# Side-chain choices for a minibinder against a Microbacterium polyketide cyclase family protein

An isoleucine next to the target's N terminus was the most distinctive residue of this site, a hydrophobic side chain on a loop beside a surface made largely of β-strands. The target was a Microbacterium protein annotated as "polyketide cyclase / dehydrase and lipid transport", possibly just one domain of it, and the binder was a helical design of 76 residues.

Target sequence: MISTMDAVVDIDRPVDEVYRRWTDFDDLPDLLPSVERVERVDDDVTHWDARVGGLRRSFYATTVEEIPNQQISWTSDTGRQHNGIVMFTRLTSDRTRLELRLAWVPESFLERTGARLGIDRQIAERDLARFTQRVEDAPAIEPPVPW

Starting binder: LDLDEILGPFFLEFGLIFIFRLVREAGVEGQEAKAIAREIYTALMDDLRRRGLDSITYRDFLRFVAREFRRIKARQ

The two are predicted to dock like this:
């Protein structure tokens, strides 16, 4: 059996802006409270430090597909396998739907909700609400300052 | 997974990821593995659509992936 979790928010910003904020790994810990750190360690591999529901997790994620402004999918083999898809849908020129979906194979009945694995829908929804708030409250994304 | 388990729409939504993992297990790496996985996934979803199906057994999923993988490798 494969267990899944999804969380959805609608964000009043253009899809390219939302996508840029999601993929700016230096800023992501400020936007998603459960994420403590993200760094790129190879072209398609990132390392994540997260804390969810009192569980601290570290893992490497391999990007399987990245379609700019549309979706990112990944898989992780660190510890217990998990898989993810984040989708970005242009609802209007100024509004985006962001949908996060996770999938895992529970090793016990108690893992079917994901709570024992640091996967919690309510916490994910809270994180996405915070992301939404911060993205909507920020000024338009500016190009990097040249040096 | 039990070979007789029926894989529904939620599994098939992650199908590209699972096929990518199978292609890596067969020894293919990097961008080649992603390209092969995408081709197999597209072929699977096209096949299910033509047959009017939204599910597949785990056994048939594995058979499909293995057959398509061999076909793609033989073409190269």
């Amino acid at each position: 059996m494969i267990s899944t979790m999804d969380a959805v928010v609608d964000i009043d910003r253009p899809v390219d802006e939302v996508y840029r904020r999601w993929t700016d790994f230096d800023d992501l810990p400020d936007l998603l409270p459960s994420v403590e750190r993200v760094e790129r360690v190879d072209d398609d591999v990132t390392h994540w430090d997260a804390r969810v529901g009192g569980l601290r997790r570290s893992f490497y994620a391999t990007t399987v597909e990245e379609i700019p402004n549309q979706q990112i999918s990944w898989t992780s083999d660190t510890g217990r396998q998990h898989n993810g898809i984040v989708m970005f849908t242009r609802l209007t020129s100024d509004r985006t739907r962001l949908e996060l979906r996770l999938a895992w194979v529970p090793e016990s009945f108690l893992e079917r909700t994901g709570a024992r694995l640091g996967i919690d829908r309510q916490i994910a929804e809270r994180d996405l609400a915070r992301f939404t708030q911060r993205v909507e409250d920020a000024p338009a994304i500016e190009p990097p300052v040249p040096w | 997974l039990d070979l007789d388990e029926i894989l529904g729409p939620f599994f098939l939504e992650f199908g590209l990821i699972f096929i990518f993992r199978l292609v890596r297990e067969a020894g293919v790496e990097g961008q080649e593995a992603k390209a092969i996985a995408r081709e197999i996934y597209t072929a699977l979803m096209d096949d299910l659509r033509r047959r009017g199906l939204d599910s597949i057994t785990y056994r048939d999923f594995l058979r499909f992936v293995a057959r398509e993988f061999r076909r793609i490798k033989a073409r190269q």

Structures and outcomes alike came from a model's predictions of the interface, and none was measured.

At the start, the binder's first helix lay across the target's strands, while binder Leu1, Phe11 and Phe18 gathered around that isoleucine, Ile2. The second helix offered Lys34 and Arg38 to the target's Asp44 and Glu65. Each mutant was compared with the parent sequence, meaning the best design up to that point.

## The first helix and the N-terminal loop

The mutant with E5D and F14I ranked lower than the parent sequence. In helix 1, Phe14 had spread over target Asn83, Gly84, Ile85, Arg101, Leu102 and Ala103, whereas isoleucine reached only Ile85. Binder Ile17 also lost its contact with Ile85. Loop position 5 merely grazed target Met1 with either acid, so losing the broad aromatic ring seemed the likelier cause.

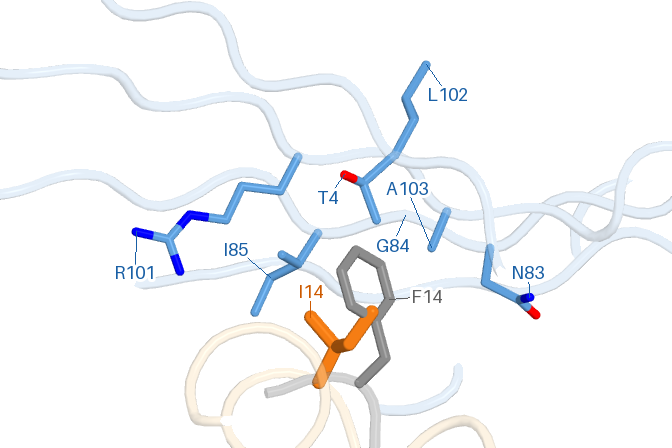
F14I against target Asn83 to Ile85 and Arg101 to Ala103, with the old side chain in gray, the new one in orange and target residues in blue. Throughout, dashed lines are the polar contacts of just the one model drawn; the discussion ignores those that don't recur across predictions.

F11L with A74R ranked higher, and both edits entered the parent sequence. Leu11 rested against target Ile2 as the phenylalanine had, and position 74, in helix 3, made no lasting contact with the target before or after. Binder Ile17 again parted from target Ile85. These contacts did not explain the gain.

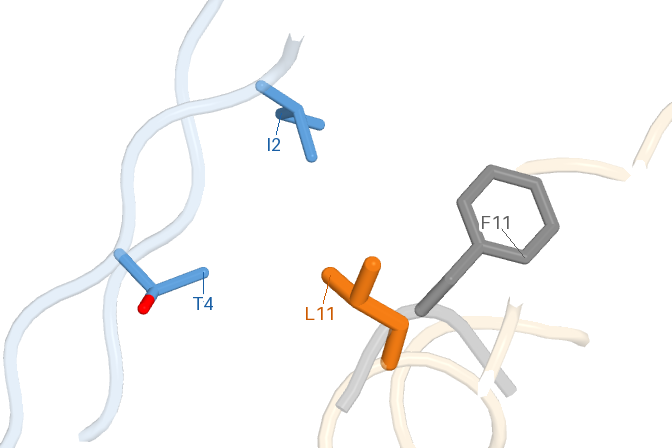
F11L beside target Ile2 and Thr4.

Pairing F10G with R24N left the ranking about level, and neither edit was kept. In the parent sequence, Phe10 lay against target Thr4, Asp6 and Arg101, and Arg24, farther along helix 1, formed a salt bridge with target Asp77. All of this disappeared, while binder Lys34 gained packing against target Asp44. The lost contacts may have been worth little, or their loss may have been offset.

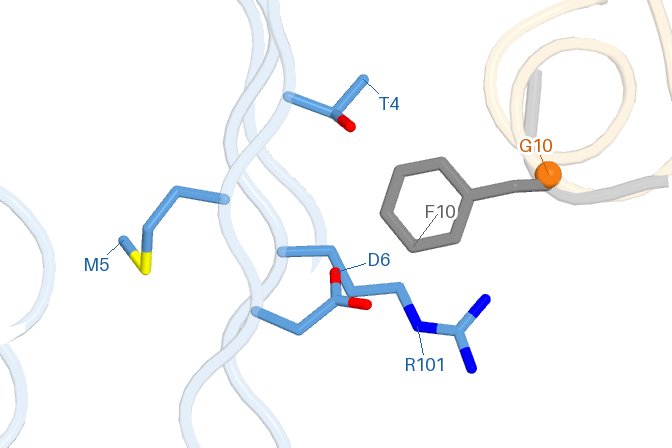
F10G near target Thr4, Asp6 and Arg101.

With E5P and F14Y, the design was far less likely to bind, by the model. Pro5 gave up the hydrogen bond that Glu5 now made to the backbone of target Met1. Tyr14 retained only target Ile85 and Ala103 from the phenylalanine's patch, perhaps because its extra hydroxyl fitted poorly there. Binder Leu1 also left target Ile2, so a loop distorted by proline was another possible cause.

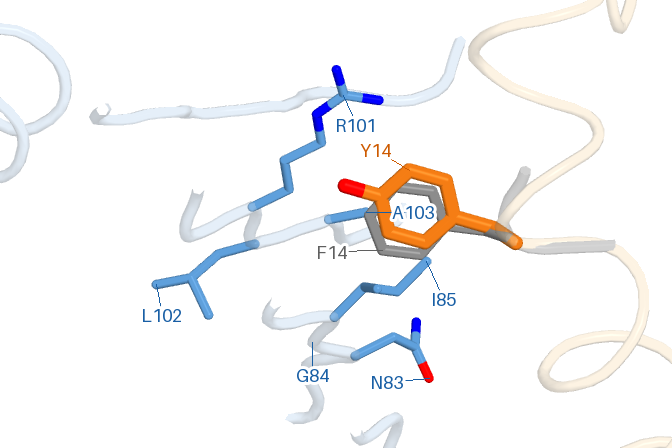
F14Y among target Asn83, Ile85, Arg101 and Ala103.

The combination of L1P and Q31E ranked far lower. Proline removed the leucine's contact with target Ile2, and binder Leu11 came away from Ile2 too. In helix 2, Gln31 had only brushed target Asp44, and glutamate placed a negative charge near that acid. Lost hydrophobic cover and charge repulsion could each have contributed.

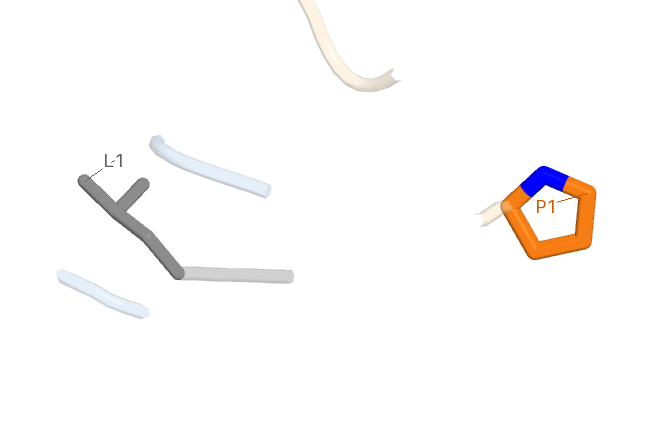
L1P, with the old binder laid onto the new pose and no target residue near enough to be drawn.

E5V and F10R together made binding more likely, by the model, and were carried forward. Arg10 still lay against target Thr4 and formed a salt bridge with Asp6, whose charge the phenylalanine could not complement. Val5 lost the hydrogen bond to target Met1, and binder Phe14 slipped off target Gly84. The new charge pair was the most plausible benefit, although it was not tested alone.

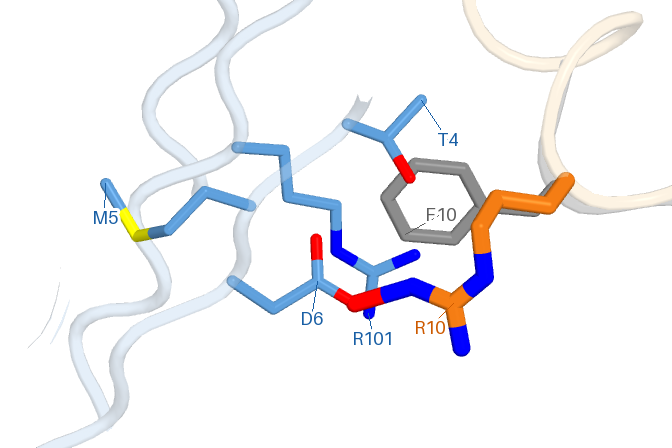
F10R beside target Thr4, Asp6 and Arg101.

A mutant carrying L1D and F18W fell far below the new parent sequence. Trp18, in helix 1, still touched target Ile2, as Phe18 had, but Asp1 lost the leucine's hold on it. A carboxylate is a poor partner for an aliphatic side chain, which pointed toward position 1, though the larger ring may have had a cost of its own.

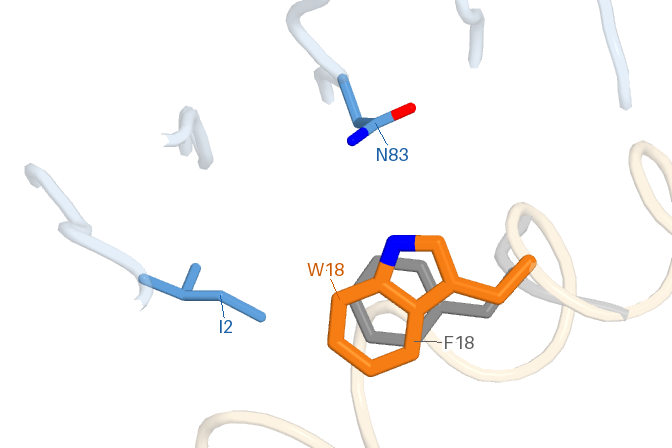
F18W next to target Ile2 and Asn83.

## The acidic patch and the neighboring strands

V5E plus G30R ranked higher and became the parent sequence. The restored Glu5 lay against target Met1 and hydrogen-bonded to the backbone of Met1 and Ile2. In helix 2, where glycine had offered no contact, Arg30 formed salt bridges with target Asp42 and Asp44 and leaned on Thr62. Binder Gln31 gained a hydrogen bond to Asp44, while Arg24 lost its bridge to target Asp77. Both edits added interactions, so either or both could have helped.

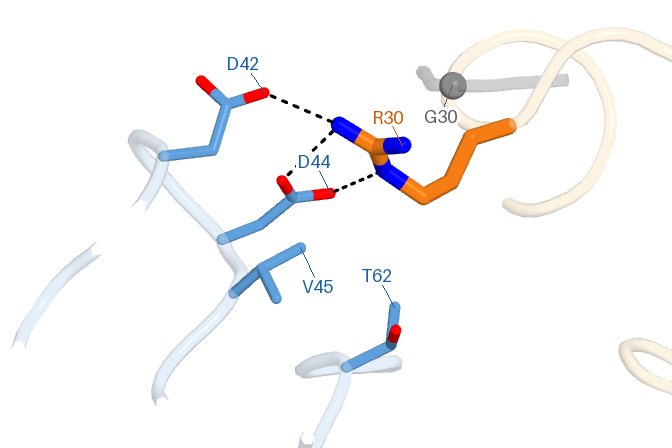
G30R facing target Asp42, Asp44, Val45 and Thr62.

The ranking hardly moved with L11V and R38K, so the parent sequence stayed as it was. Val11 still met target Ile2, and Lys38 preserved the salt bridge from helix 2 to target Glu65. Each edit conserved the side chain's chemistry, which apparently sufficed here.

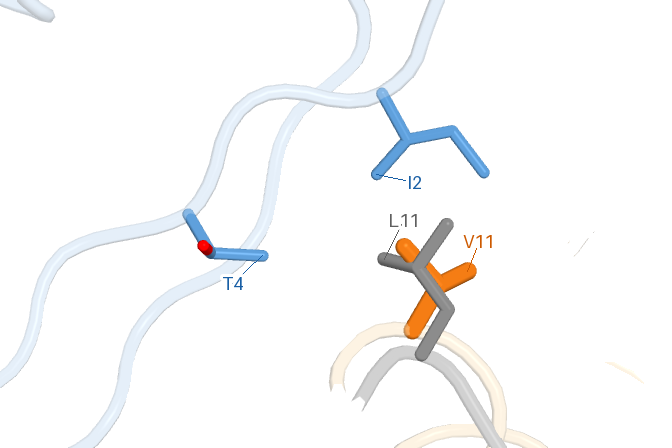
L11V alongside target Ile2 and Thr4.

F14L combined with K34L ranked far lower. Leu14 held on to target Asn83, Ile85 and Arg101 but fell short of Leu102 and Ala103. Leu34 kept contact with target Val64, but without the lysine's amino group it lost the salt bridge to Asp44 and the hydrogen bond to the Thr63 backbone. Binder Arg30 also let go of target Asp42 and Thr62, so the damage was probably shared between the helices.

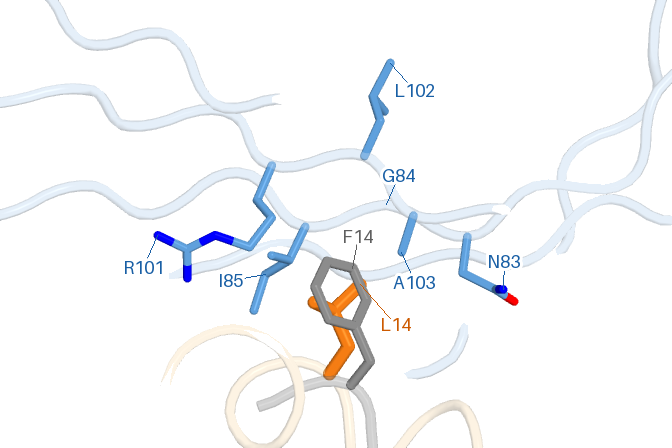
F14L over target Asn83 to Ile85 and Arg101 to Ala103.

By the model, F20W with R30E was much less likely to bind. In helix 1, Trp20 covered the same target residues as Phe20, namely Thr62, Val64 and Thr75. Glu30 lost the arginine's bridges to target Asp42 and Asp44 and only skimmed Thr62. Reversing the charge beside an acidic patch was the simpler explanation, and the effect of the tryptophan remained unclear.

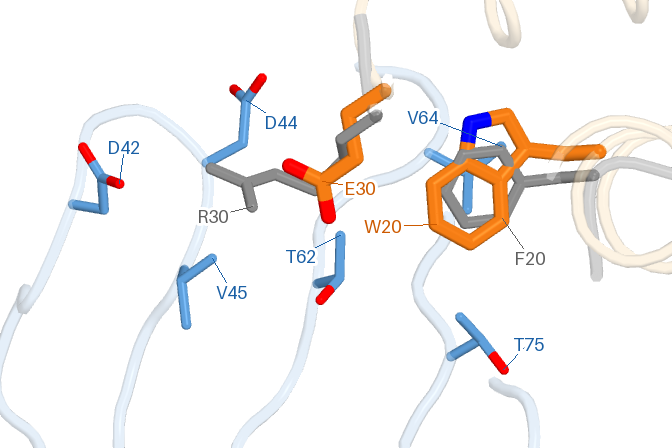
F20W and R30E with target Asp42, Asp44, Thr62, Val64 and Thr75.

## Along the face of the first helix

R10Y and F18E yielded a mutant that ranked lower. Tyr10 traded the salt bridge with target Asp6 for contact with Ile2 and a hydrogen bond to Asn83. Glu18 also hydrogen-bonded to Asn83 but gave up Ile2, as did binder Leu11. The new hydrogen bonds apparently did not repay the lost charge pair and packing, perhaps because polar groups must shed water to form them.

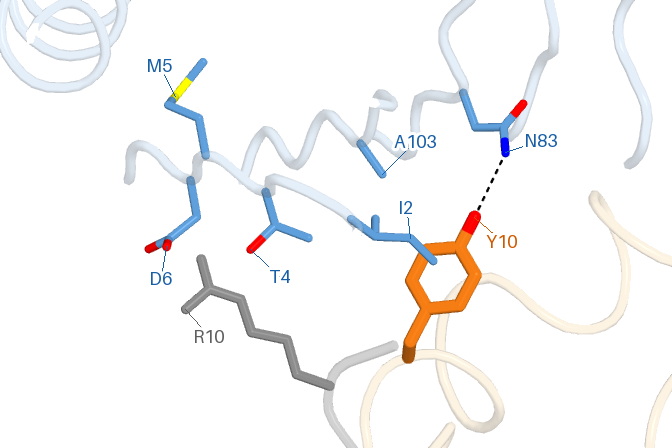
R10Y near target Ile2, Thr4, Asp6 and Asn83.

The model placed L1V with F20D far below the parent sequence. Val1 maintained the contact with target Ile2. Asp20 touched only target Val64, leaving Thr62 and Thr75 without the ring that had covered them. Position 20 was the stronger suspect, since a short, charged side chain is ill suited to a surface of valine and threonine methyl groups.

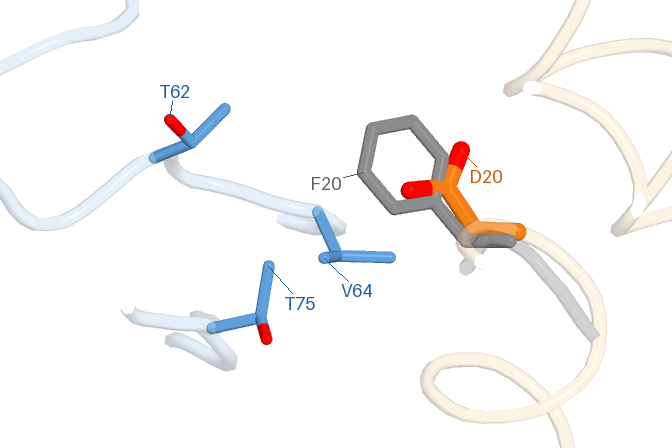
F20D opposite target Thr62, Val64 and Thr75.

Introducing I17N and R30N also lowered the ranking sharply. Ile17 had nestled among target Val64, Ser73 and Asn83. Asparagine kept Asn83 and found a hydrogen bond to the backbone of target Trp74, but lost the other packing. Asn30, shorter than arginine and uncharged, made only glancing contact near target Asp44. The loss of nonpolar packing and of salt bridges could both have counted.

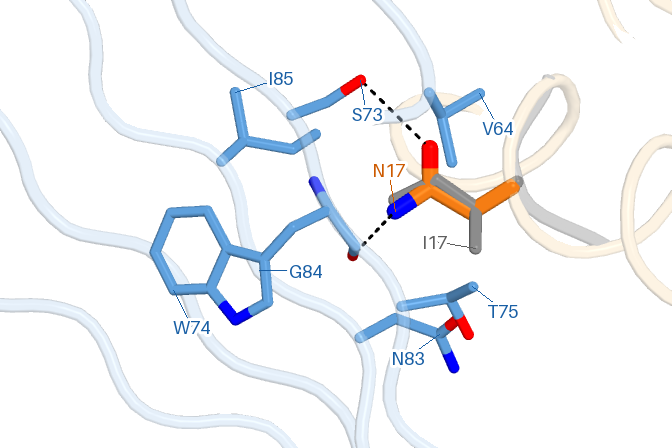
I17N amid target Val64, Ser73, Trp74 and Asn83.

The charge swap E5R with R10E was less likely to bind, by the model. Arg5 lost the glutamate's hydrogen bonds to the backbone of target Met1 and Ile2, and Glu10 put a negative charge beside target Asp6, where there had been a salt bridge. The binder's net charge was unchanged, which suggested that the placement of the charges mattered.

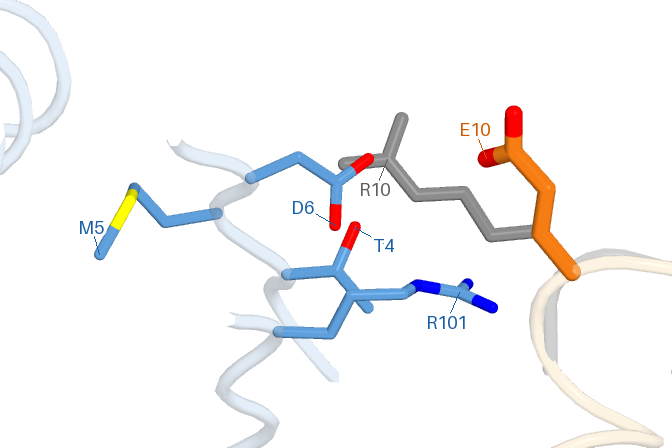
R10E close to target Thr4, Asp6 and Arg101.

R10T together with F14T ranked far lower. Thr10 touched target Arg101 but could not replace the bridge to Asp6. Thr14 scarcely reached target Ile85 and Arg101, leaving most of the phenylalanine's patch bare, and binder Ile17 lost target Val64. Threonine is also β-branched and a relatively poor helix former, which may have added to the cost.

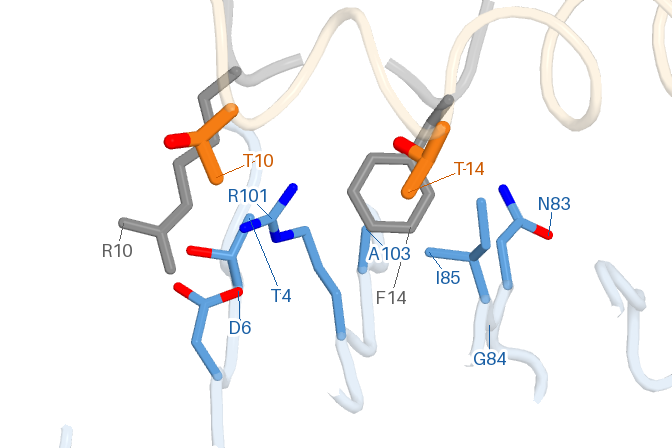
F14T and R10T with target Asp6, Asn83, Ile85, Arg101 and Ala103.

For F14V with R21L, predicted binding became much less likely. Val14 retained target Ile85, Arg101 and Ala103 but lost Asn83 and Leu102. Arg21 had hydrogen-bonded to target Thr75 and Gln81 and paired with Asp77, whereas leucine offered only packing against Thr75 and Gly79. New contacts from binder Arg10, Ile17 and Phe18 evidently did not compensate for the smaller footprint and the missing polar network.

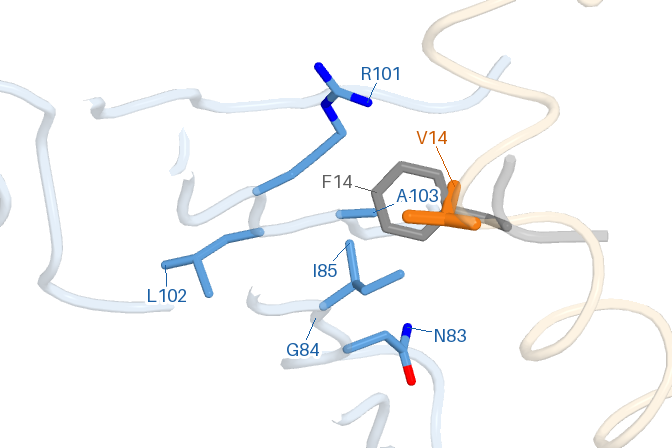
F14V against target Asn83, Ile85, Arg101, Leu102 and Ala103.

## The edges of the interface

The L7N and Q31V mutant ranked far below the parent sequence. Leu7, in the N-terminal loop, had only grazed target Ile2, and Asn7 made no lasting contact. Val31 lost the glutamine's hydrogen bond to target Asp44. These direct losses looked small for such a drop. However, binder Ile6 replaced Leu1 against Ile2, and binder Arg21 lost its bridge to target Asp77, hinting at a wider rearrangement.

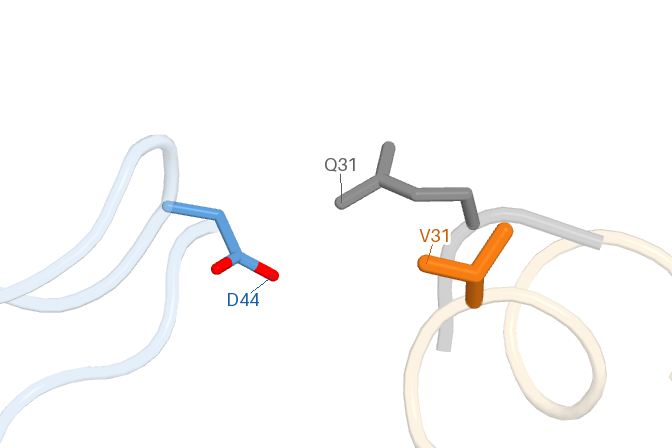
Q31V beside target Asp44.

## The whole interface

The best design overall was the parent sequence established by V5E and G30R. It ranked far higher than the start, and its predicted interface was confident. It differed from the start by F10R, F11L, G30R and A74R, position 5 having returned to glutamate.

Final binder: LDLDEILGPRLLEFGLIFIFRLVREAGVERQEAKAIAREIYTALMDDLRRRGLDSITYRDFLRFVAREFRRIKRRQ

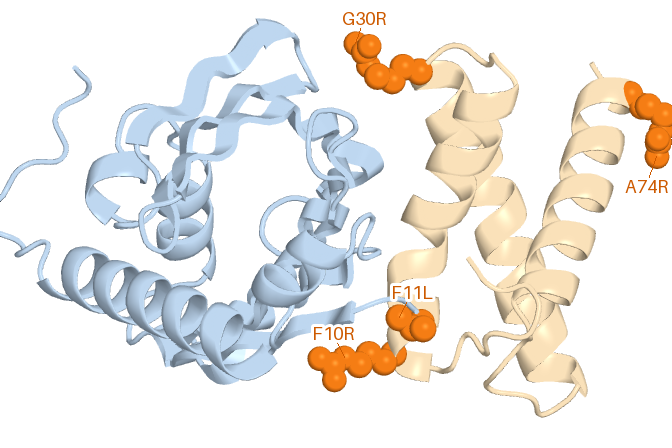
The final complex, with the target in pale blue, the binder in pale orange and the side chains that differ from the start as orange spheres.

Because the edits came in pairs, preferences at single positions remained inferences. The predictions favored a hydrophobic face on helix 1, with Phe14 across the target strands bearing Ile85 and Ala103, and Ile17 and Phe20 around target Val64. Phe14 had the most consistent support, as every mutant that replaced it ranked lower. Target Ile2 was best served by nonpolar side chains at binder positions 1, 11 and 18, with leucine or valine acceptable at 11 and Glu5 bonding to the nearby target backbone.

Around that core, the predictions favored positive side chains opposite the target's acids: binder Arg10 for Asp6, Arg21 for Asp77, Arg30 for Asp42 and Asp44, Lys34 for Asp44, and arginine or lysine at 38 for Glu65. Binder Arg24 appeared dispensable, whereas Leu7 and Gln31 were safer left alone. The model disfavored designs that put acids near target Asp6, Asp42 or Asp44, proline in the binder's N-terminal loop, small polar residues on its hydrophobic face, or leucine in place of Arg21 or Lys34.